The target is a bacterial HEPN domain-containing protein.

Target sequence: MNEAQRQLVQSWLTKAQRDLASARVLAAHDKPLLDTAVYHCQQAAEKAVKGFLVFHDCEFEKIHDIETLIHSAIPYESKFSSWMKVGRLLTPYARIFRYPGDAVEPPIEQFEQAMFSATKLYEFVLSVLPEEVHPEK

Starting minibinder sequence: MNVREVIEAALNDPNESEAVKEAARREREVLSVLLDAYDKEGMSPEDVADELDYARDYLRGKLRAIREAEAQ

Computed backbone of the complex, before any changes:
Amino acid sequence: MNEAQRQLVQSWLTKAQRDLASARVLAAHDKPLLDTAVYHCQQAAEKAVKGFLVFHDCEFEKIHDIETLIHSAIPYESKFSSWMKVGRLLTPYARIFRYPGDAVEPPIEQFEQAMFSATKLYEFVLSVLPEEVHPEK
Amino acid sequence: MNVREVIEAALNDPNESEAVKEAARREREVLSVLLDAYDKEGMSPEDVADELDYARDYLRGKLRAIREAEAQ
Repeated sequence: MNEAQRQLVQSWLTKAQRDLASARVLAAHDKPLLDTAVYHCQQAAEKAVKGFLVFHDCEFEKIHDIETLIHSAIPYESKFSSWMKVGRLLTPYARIFRYPGDAVEPPIEQFEQAMFSATKLYEFVLSVLPEEVHPEK
Repeated sequence: MNVREVIEAALNDPNESEAVKEAARREREVLSVLLDAYDKEGMSPEDVADELDYARDYLRGKLRAIREAEAQ
């Protein structure tokens, strides 16, 4: 793997890490901003899986959803099959708009589930990639 | 248009619904919280610019969805 590819993988994983950090900041605010926090959870998961696919030189420009991205990862690491449920869980949070007039904050329990699932998927992706592509400390 | 210009356009347009304006105000608050965090982290100007483009695209999609629902 050349240095340009290593840096690109690292960039995707760093952006995923930043999305997880943003989700935490938004949820911890005095008036929690959970609708945007869950969106960042989904984005973290999506970017983590994209980083994995870049590592394996797999094209994804035609792939627009987390479930399909996870499915595309299975040939390279079969354990991704157990993450399809997380993909389905996070899919609703990929949509900027869910339903007409939906301005209602997600319940805290829904955010907590999304945050846990996205964090665990991110950690799994790190566990199946070599350390040289992980984000800088 | 950058994310701040999208917010301003929505808030200053007398033809926009209250739902659109509330969403714009909400995203202004989100942006304020995130920008403060980015500053404390010492994020590079390039990374901040990327995050602002991301926020703009998110907001534009949200406003579009509200407008479409109101037109239905």

All structures and outcomes here were computed, so each verdict reflects a predicted interface and not a measured affinity.

The first step replaced binder Glu29 with Trp, Tyr58 with Trp and Ala65 with Phe. Predicted binding was greatly reduced. Glu29 had grazed target His29 and Leu33, Tyr58 had rested against target Tyr39 and Ile96, and Ala65 against target Phe97. The larger rings may have crowded these sites, but the variant could not be placed reliably, and the starting design remained the parent sequence.

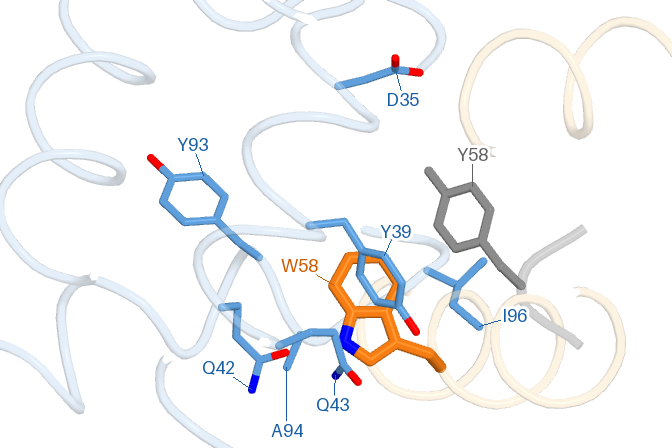
Tyr58 to Trp, laid onto the earlier pose near target Asp35, Tyr39 and Ile96, with the old side chain gray, the new one orange and target residues blue. Each close-up shows one of several predicted models, with close polar atoms joined by dashes; the text goes by what most predictions agree on, which may be fewer bonds.

Binder Val30 to Ile came out far behind in the prediction and was dropped. This valine in helix 2 had nestled against target Leu33 and Thr36. Isoleucine adds only one carbon, yet no dependable binding arrangement emerged, suggesting little spare room there.

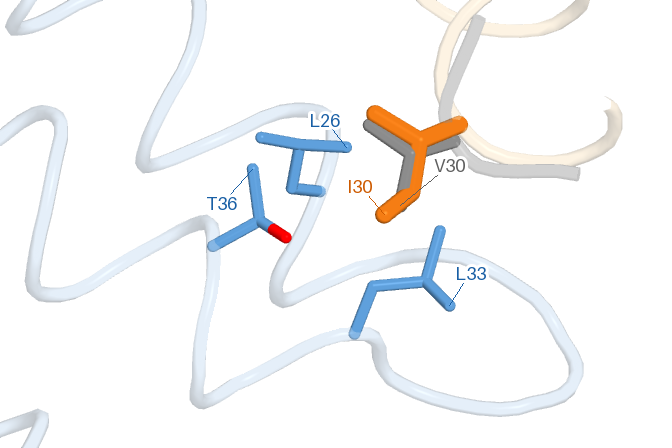
Val30 to Ile, with target Leu26, Leu33 and Thr36.

Changing binder Met43 to Phe was predicted to be strongly deleterious. From the loop between helices 2 and 3, methionine had lain against target Arg18. A rigid ring may follow the arginine's long side chain less easily than flexible methionine, although the resulting complex was too uncertain to show this. Met43 stayed.

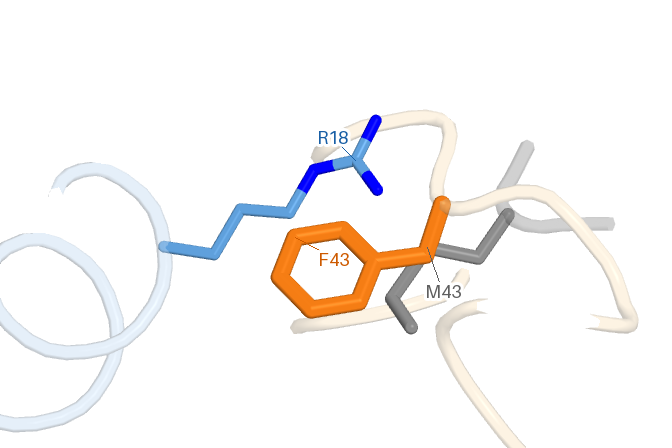
Met43 to Phe, with target Arg18.

The next step combined binder Glu27 to Leu, Leu34 to Tyr and Ala37 to Phe, all in helix 2. The variant was predicted to bind more weakly and was set aside. Glu27 had only brushed target Thr36, while Leu34 met target Ser22 and Leu26, and Ala37 met target Val25. Aromatic rings might hold the two helices apart, but no trustworthy placement was found and no single replacement could be blamed.

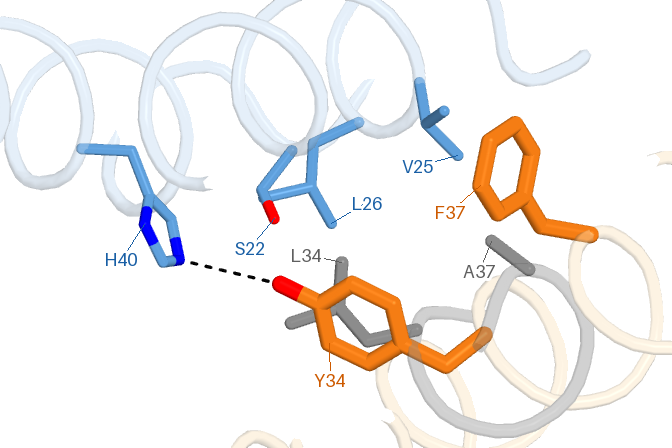
Leu34 to Tyr and Ala37 to Phe, with target Ser22, Val25, Leu26 and His40.

With binder Tyr54 to Val, in helix 3, predicted binding was greatly improved. Tyrosine had contacted target Tyr39 and Gln43, hydrogen-bonding to the latter; valine sat against target Tyr39 and His40. Binder Tyr38 and Glu51 both gained hydrogen bonds to target Ser22. In exchange, binder Val33 left target Leu26, and Glu51 lost its salt bridge to target Arg18 and approached the similarly charged target Asp19. The compact side chain probably let the binder settle into a better overall fit. This variant became the parent sequence.

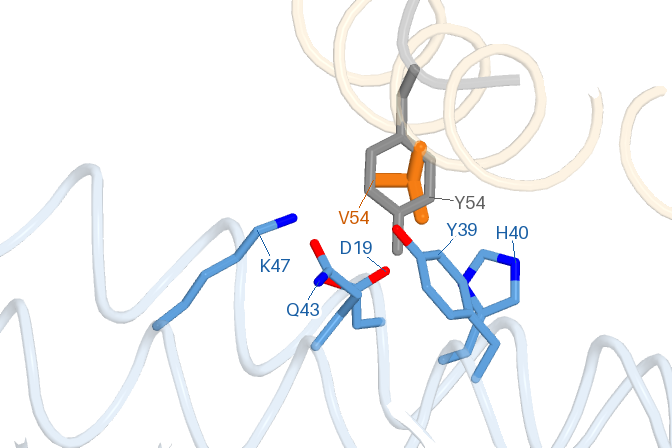
Tyr54 to Val, with target Tyr39, His40 and Gln43.

Binder Arg26 to Leu, Asp47 to Ser and Tyr58 to Ile together came out far behind in the prediction. In the parent sequence, Arg26 formed salt bridges with target Asp35 and Glu105, and Asp47 with target Arg18. Tyr58 hydrogen-bonded to target Asp35 and also lay against target Thr36, Tyr39 and Ile96. Removing both charges and the phenol ring plausibly cost too much anchoring. The variant had no credible docking and was discarded.

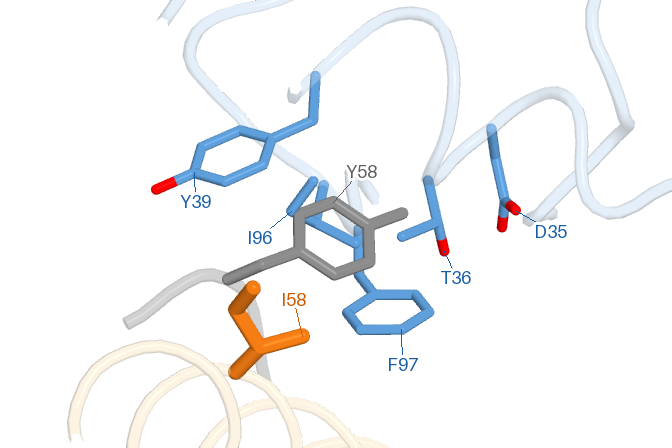
Tyr58 to Ile, with target Asp35, Thr36, Tyr39 and Ile96.

Binder Glu29 to Gln left predicted binding essentially unchanged. Glutamate had skimmed target His29, and glutamine made similarly faint contact with target His29 and Leu33. The negative charge therefore seemed to matter little at this peripheral site. The parent sequence kept Glu29.

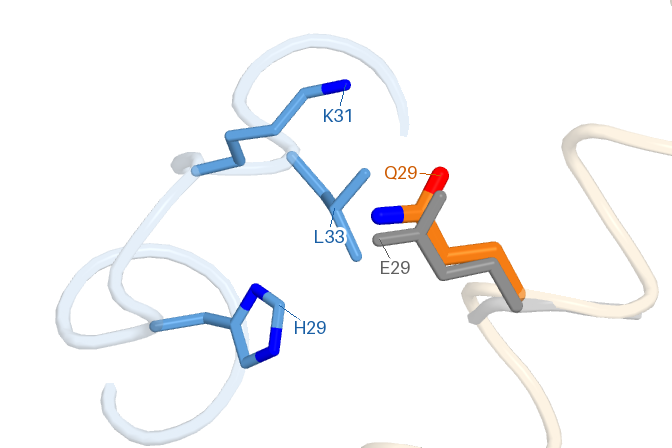
Glu29 to Gln, with target His29, Lys31 and Leu33.

Replacing binder Glu51 with Ser, in helix 3, reduced predicted binding. Serine kept the hydrogen bond to target Ser22 and removed the negative charge near target Asp19, while binder Asp50 gained a salt bridge to target Arg18. However, the shorter side chain lost glutamate's packing against target Arg18 and Asp19. That packing apparently outweighed the relief from repulsion, and Glu51 was retained.

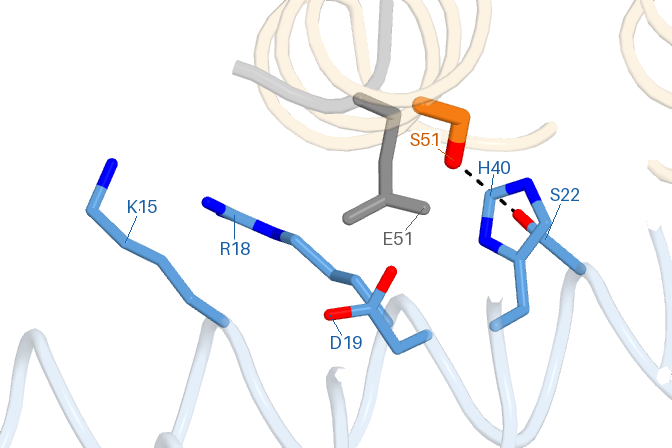
Glu51 to Ser, with target Arg18, Asp19 and Ser22.

A variant with binder Leu34 to Phe, Met43 to Leu and Ile66 to Met was predicted to bind much more weakly. Phe34 added target Val25 to leucine's contacts with target Ser22 and Leu26, but Leu43 lost methionine's hold on target Arg18. Position 66 had no lasting contact in either form. The binder shifted, and its Arg26 lost the salt bridge to target Glu105. Extra local contact may thus have come at the expense of the wider fit. None of these replacements was kept.

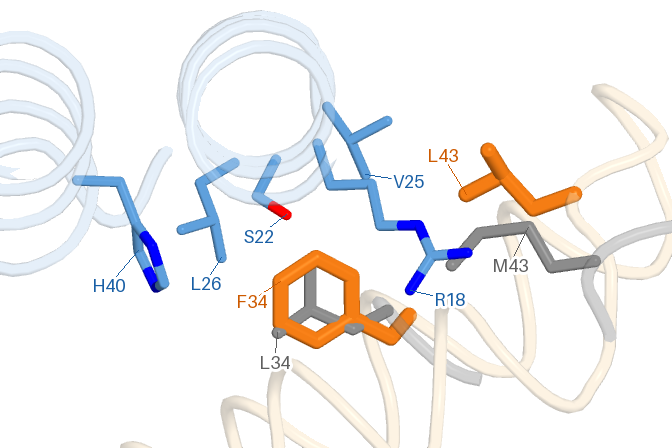
Leu34 to Phe and Met43 to Leu, with target Arg18, Ser22, Val25 and Leu26.

Binder Ala19 to Ser, Glu22 to Asp and Arg26 to Gly were jointly predicted to be strongly deleterious. Only Arg26 had consistently engaged the target, through Asp35 and Glu105. Glycine cannot form those salt bridges, and all three new residues favor helices less than the old ones. Either effect could explain why the complex became uncertain, and the parent sequence stood.

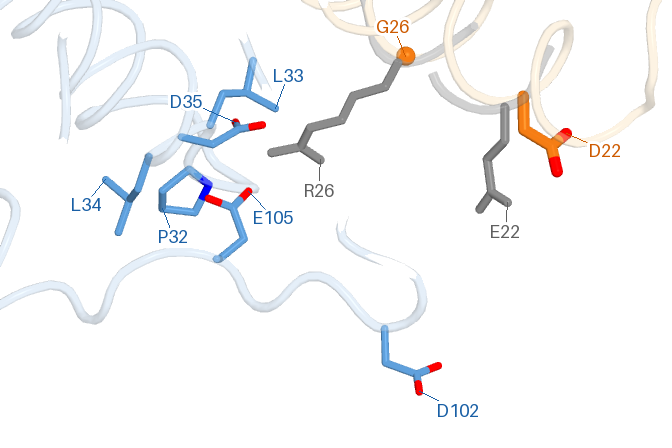
Arg26 to Gly and Glu22 to Asp, with target Asp35, Asp102 and Glu105.

Another step made binder Glu29 to Pro, Glu41 to Asp and Asp57 to Leu, and predicted binding fell sharply. Glu29 had lightly touched target His29, Asp57 had done likewise with target Tyr39, and Glu41 had no stable partner on the target. Proline lacks the backbone NH that a helix needs, so distortion of helix 2 was a plausible but unisolated cause. The variant could not be positioned with confidence and was dropped.

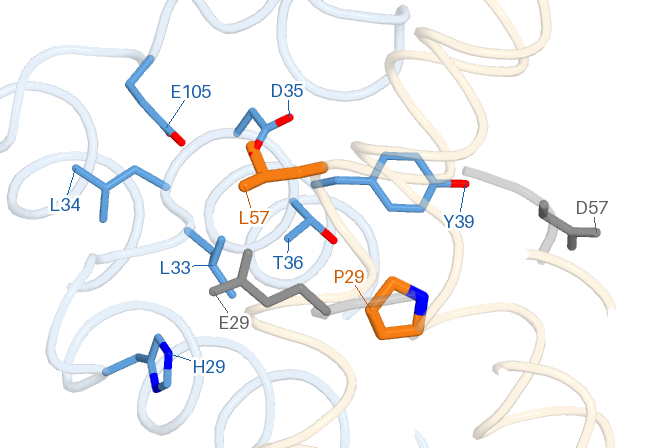
Asp57 to Leu and Glu29 to Pro, laid onto the earlier pose near target His29, Leu33 and Tyr39.

On its own, binder Glu27 to Arg came out far behind in the prediction. Glutamate had made no persistent target contact, and arginine just reached target Thr36. Elsewhere, binder Glu51 regained its salt bridge to target Arg18 and binder Ile66 met target Pro100. However, binder Tyr38 and Glu51 lost their hydrogen bonds to target Ser22, and binder Val54 left target Tyr39. The charge reversal seemed to unsettle the whole fit, though its local contacts did not explain how. Glu27 stayed.

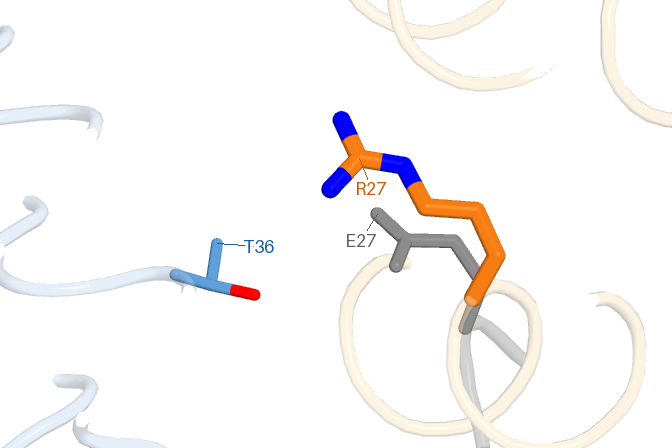
Glu27 to Arg, with target Thr36.

Binder Glu51 to Lys, Tyr58 to Phe and Gly61 to Lys, all in helix 3, greatly reduced predicted binding. Lys51 could in principle pair with target Asp19, but would also lie near positive target Arg18. Phe58 lacked the hydroxyl for hydrogen bonding to target Asp35, and Lys61 added bulk where glycine had no regular contact. With no reliable complex, these effects could not be separated, and the variant was abandoned.

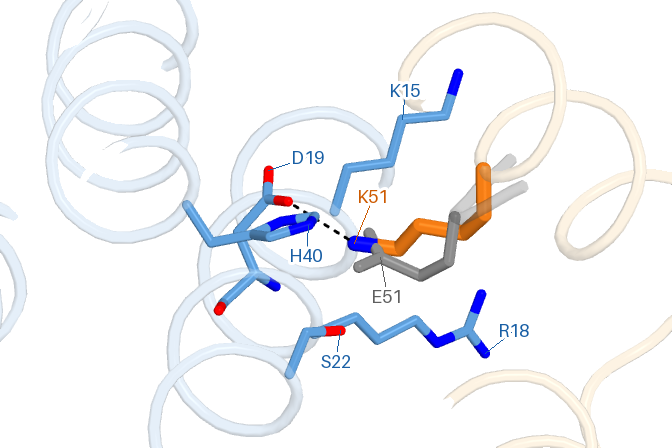
Glu51 to Lys, with target Lys15, Arg18, Asp19 and Ser22.

The combination of binder Ala19 to Asp, Glu27 to Arg and Met43 to Val was predicted to bind far more weakly. Of the original residues, only Met43 had held a target contact, with Arg18, which valine may be too short to preserve. The binder's placement was unresolved, and since Arg27 alone had already been strongly deleterious in the prediction, the other replacements could not be judged. The parent sequence was kept.

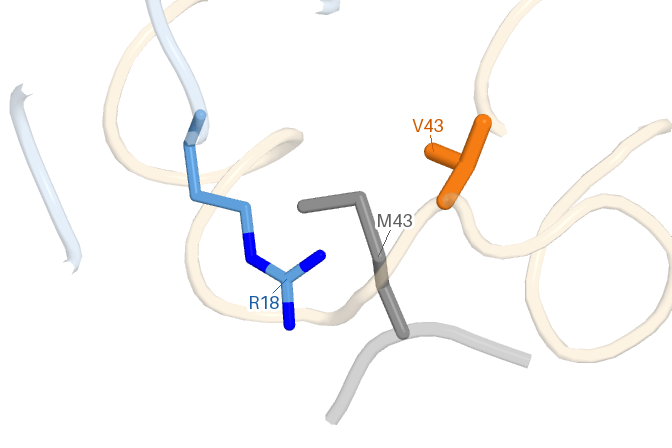
Met43 to Val, laid onto the earlier pose beside target Arg18.

With binder Glu27 to Gln, Asp57 to Leu and Tyr58 to Trp, the design came out behind in the prediction. Gln27 newly grazed target Thr36, and Leu57, like aspartate, only brushed target Tyr39. Trp58 stayed against target Asp35 and Tyr39 and reached Phe97, but lost tyrosine's hydrogen bond to Asp35 and its contacts with Thr36 and Ile96. Binder Glu51 also lost its hydrogen bond to target Ser22. The larger ring was possibly a poorer match, and nothing was carried forward.

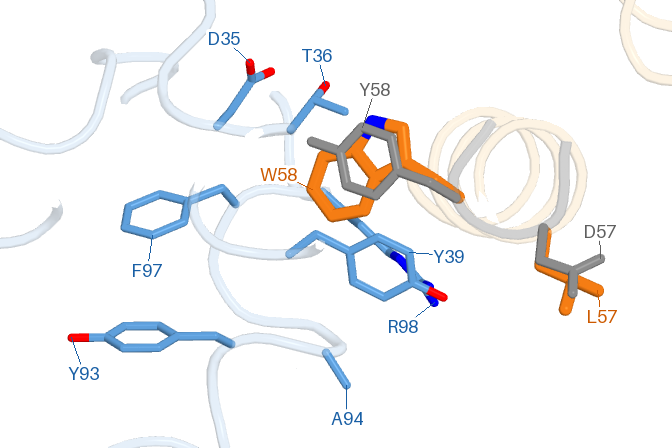
Tyr58 to Trp and Asp57 to Leu, with target Asp35, Thr36, Tyr39 and Phe97.

Binder Val33 to His, Glu51 to Tyr and Val54 to Arg were together predicted to be highly deleterious. Val33 had contacted target His29, Glu51 target Arg18, Asp19 and Ser22, and Val54 target Tyr39 and His40. Each new side chain was larger, and arginine restored bulk where shrinking had helped. Crowding was a reasonable guess, but no convincing complex emerged to test it, and the variant was dropped.

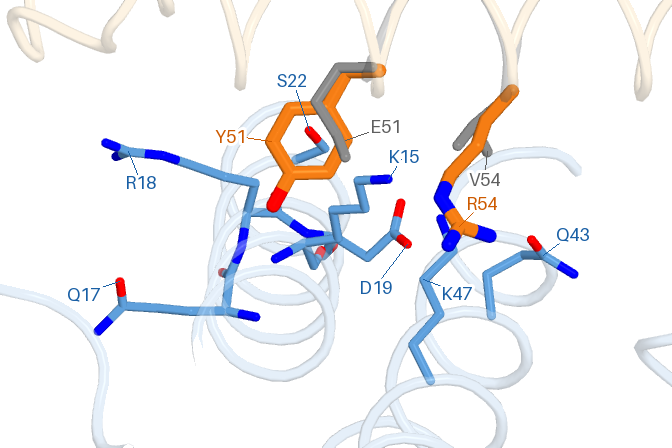
Glu51 to Tyr and Val54 to Arg, laid onto the earlier pose near target Arg18, Asp19, Ser22 and Gln43.

Binder Val30 to Ala, Asp39 to Glu and Val48 to Ile improved predicted binding. Ala30 kept valine's contact with target Thr36 but not Leu33, and positions 39 and 48 had no sustained target contact before or after. Binder Glu29 gained a hydrogen bond to target His29, and binder Val33 reached target Val25. Meanwhile, binder Tyr38 and Glu51 lost their hydrogen bonds to target Ser22, and binder Val54 left target His40. A smaller residue 30 may have let helix 2 sit closer, consistent with the Ile30 result, though the other replacements could have helped through the binder's fold. All three entered the parent sequence.

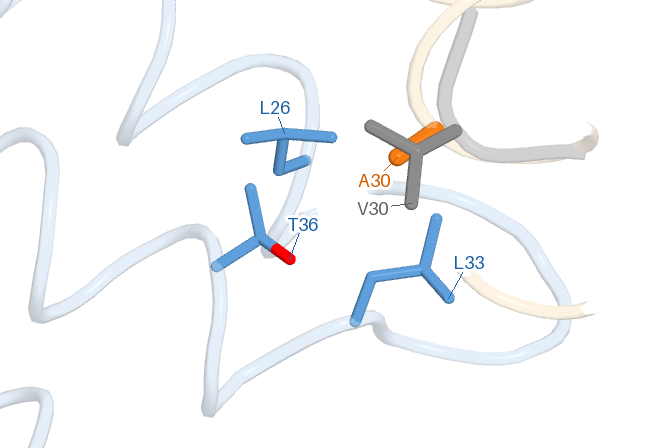
Val30 to Ala, with target Leu26, Leu33 and Thr36.

Binder Val33 to Lys was predicted to bind more weakly than this new parent sequence. Valine had touched target Val25 and His29, whereas lysine kept only His29, although binder Leu34 picked up Val25. A compact nonpolar side chain probably suited this patch better than a long charged one, and Val33 was retained.

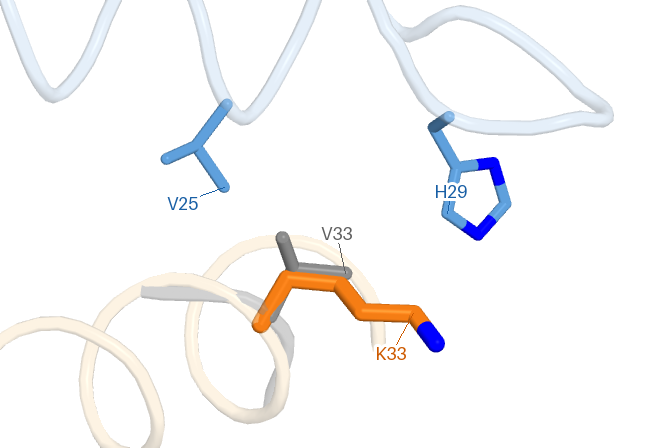
Val33 to Lys, with target Val25 and His29.

The best design overall carried Val30 to Ala, Asp39 to Glu, Val48 to Ile and Tyr54 to Val. It came out far ahead of the starting design in the prediction, with a confidently modelled interface.

Final sequence: MNVREVIEAALNDPNESEAVKEAARREREALSVLLDAYEKEGMSPEDIADELDVARDYLRGKLRAIREAEAQ

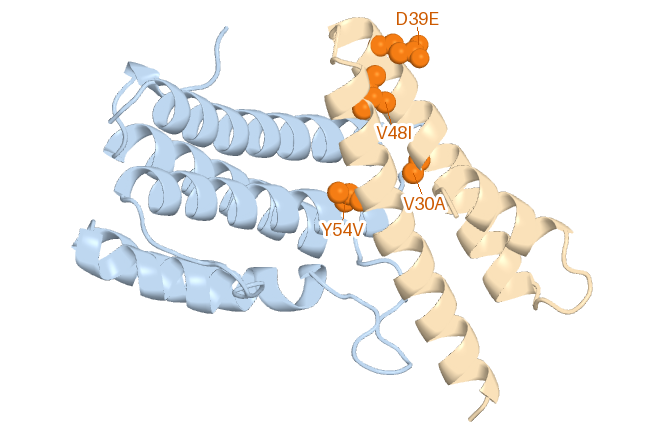
The whole final complex, with the target pale blue, the binder pale orange and side chains that differ from the start as orange spheres.

For this target, the predictions favored compact nonpolar side chains along binder helices 2 and 3: Ala30 against target Thr36, Val33 against Val25 and His29, Leu34 against Ser22 and Leu26, Val54 against Tyr39, and Ala65 against Phe97. The clearest single gain came from shrinking position 54. At binder position 58, the favored designs kept tyrosine, which in the final model lay against target Thr36 and Tyr39 and hydrogen-bonded to the backbone of Asp35, although it was never replaced alone.

Complementary charges surrounded this packing. Binder Arg26 paired with target Asp35 and Glu105, binder Lys62 with target Asp35, and binder Glu41 with target Arg18, which also supported the flexible binder Met43. Binder position 29, beside target His29, tolerated either glutamate or glutamine when tested, while position 51 favored glutamate over serine despite nearby target Asp19.

The predictions argued against extra bulk at binder position 30, a large ring at 43 or 54, lysine at 33 and arginine at 27. Less directly, from combined replacements, they disfavored removing Arg26, adding aromatic rings at 34, 37 or 65, and putting proline or glycine into helix 2.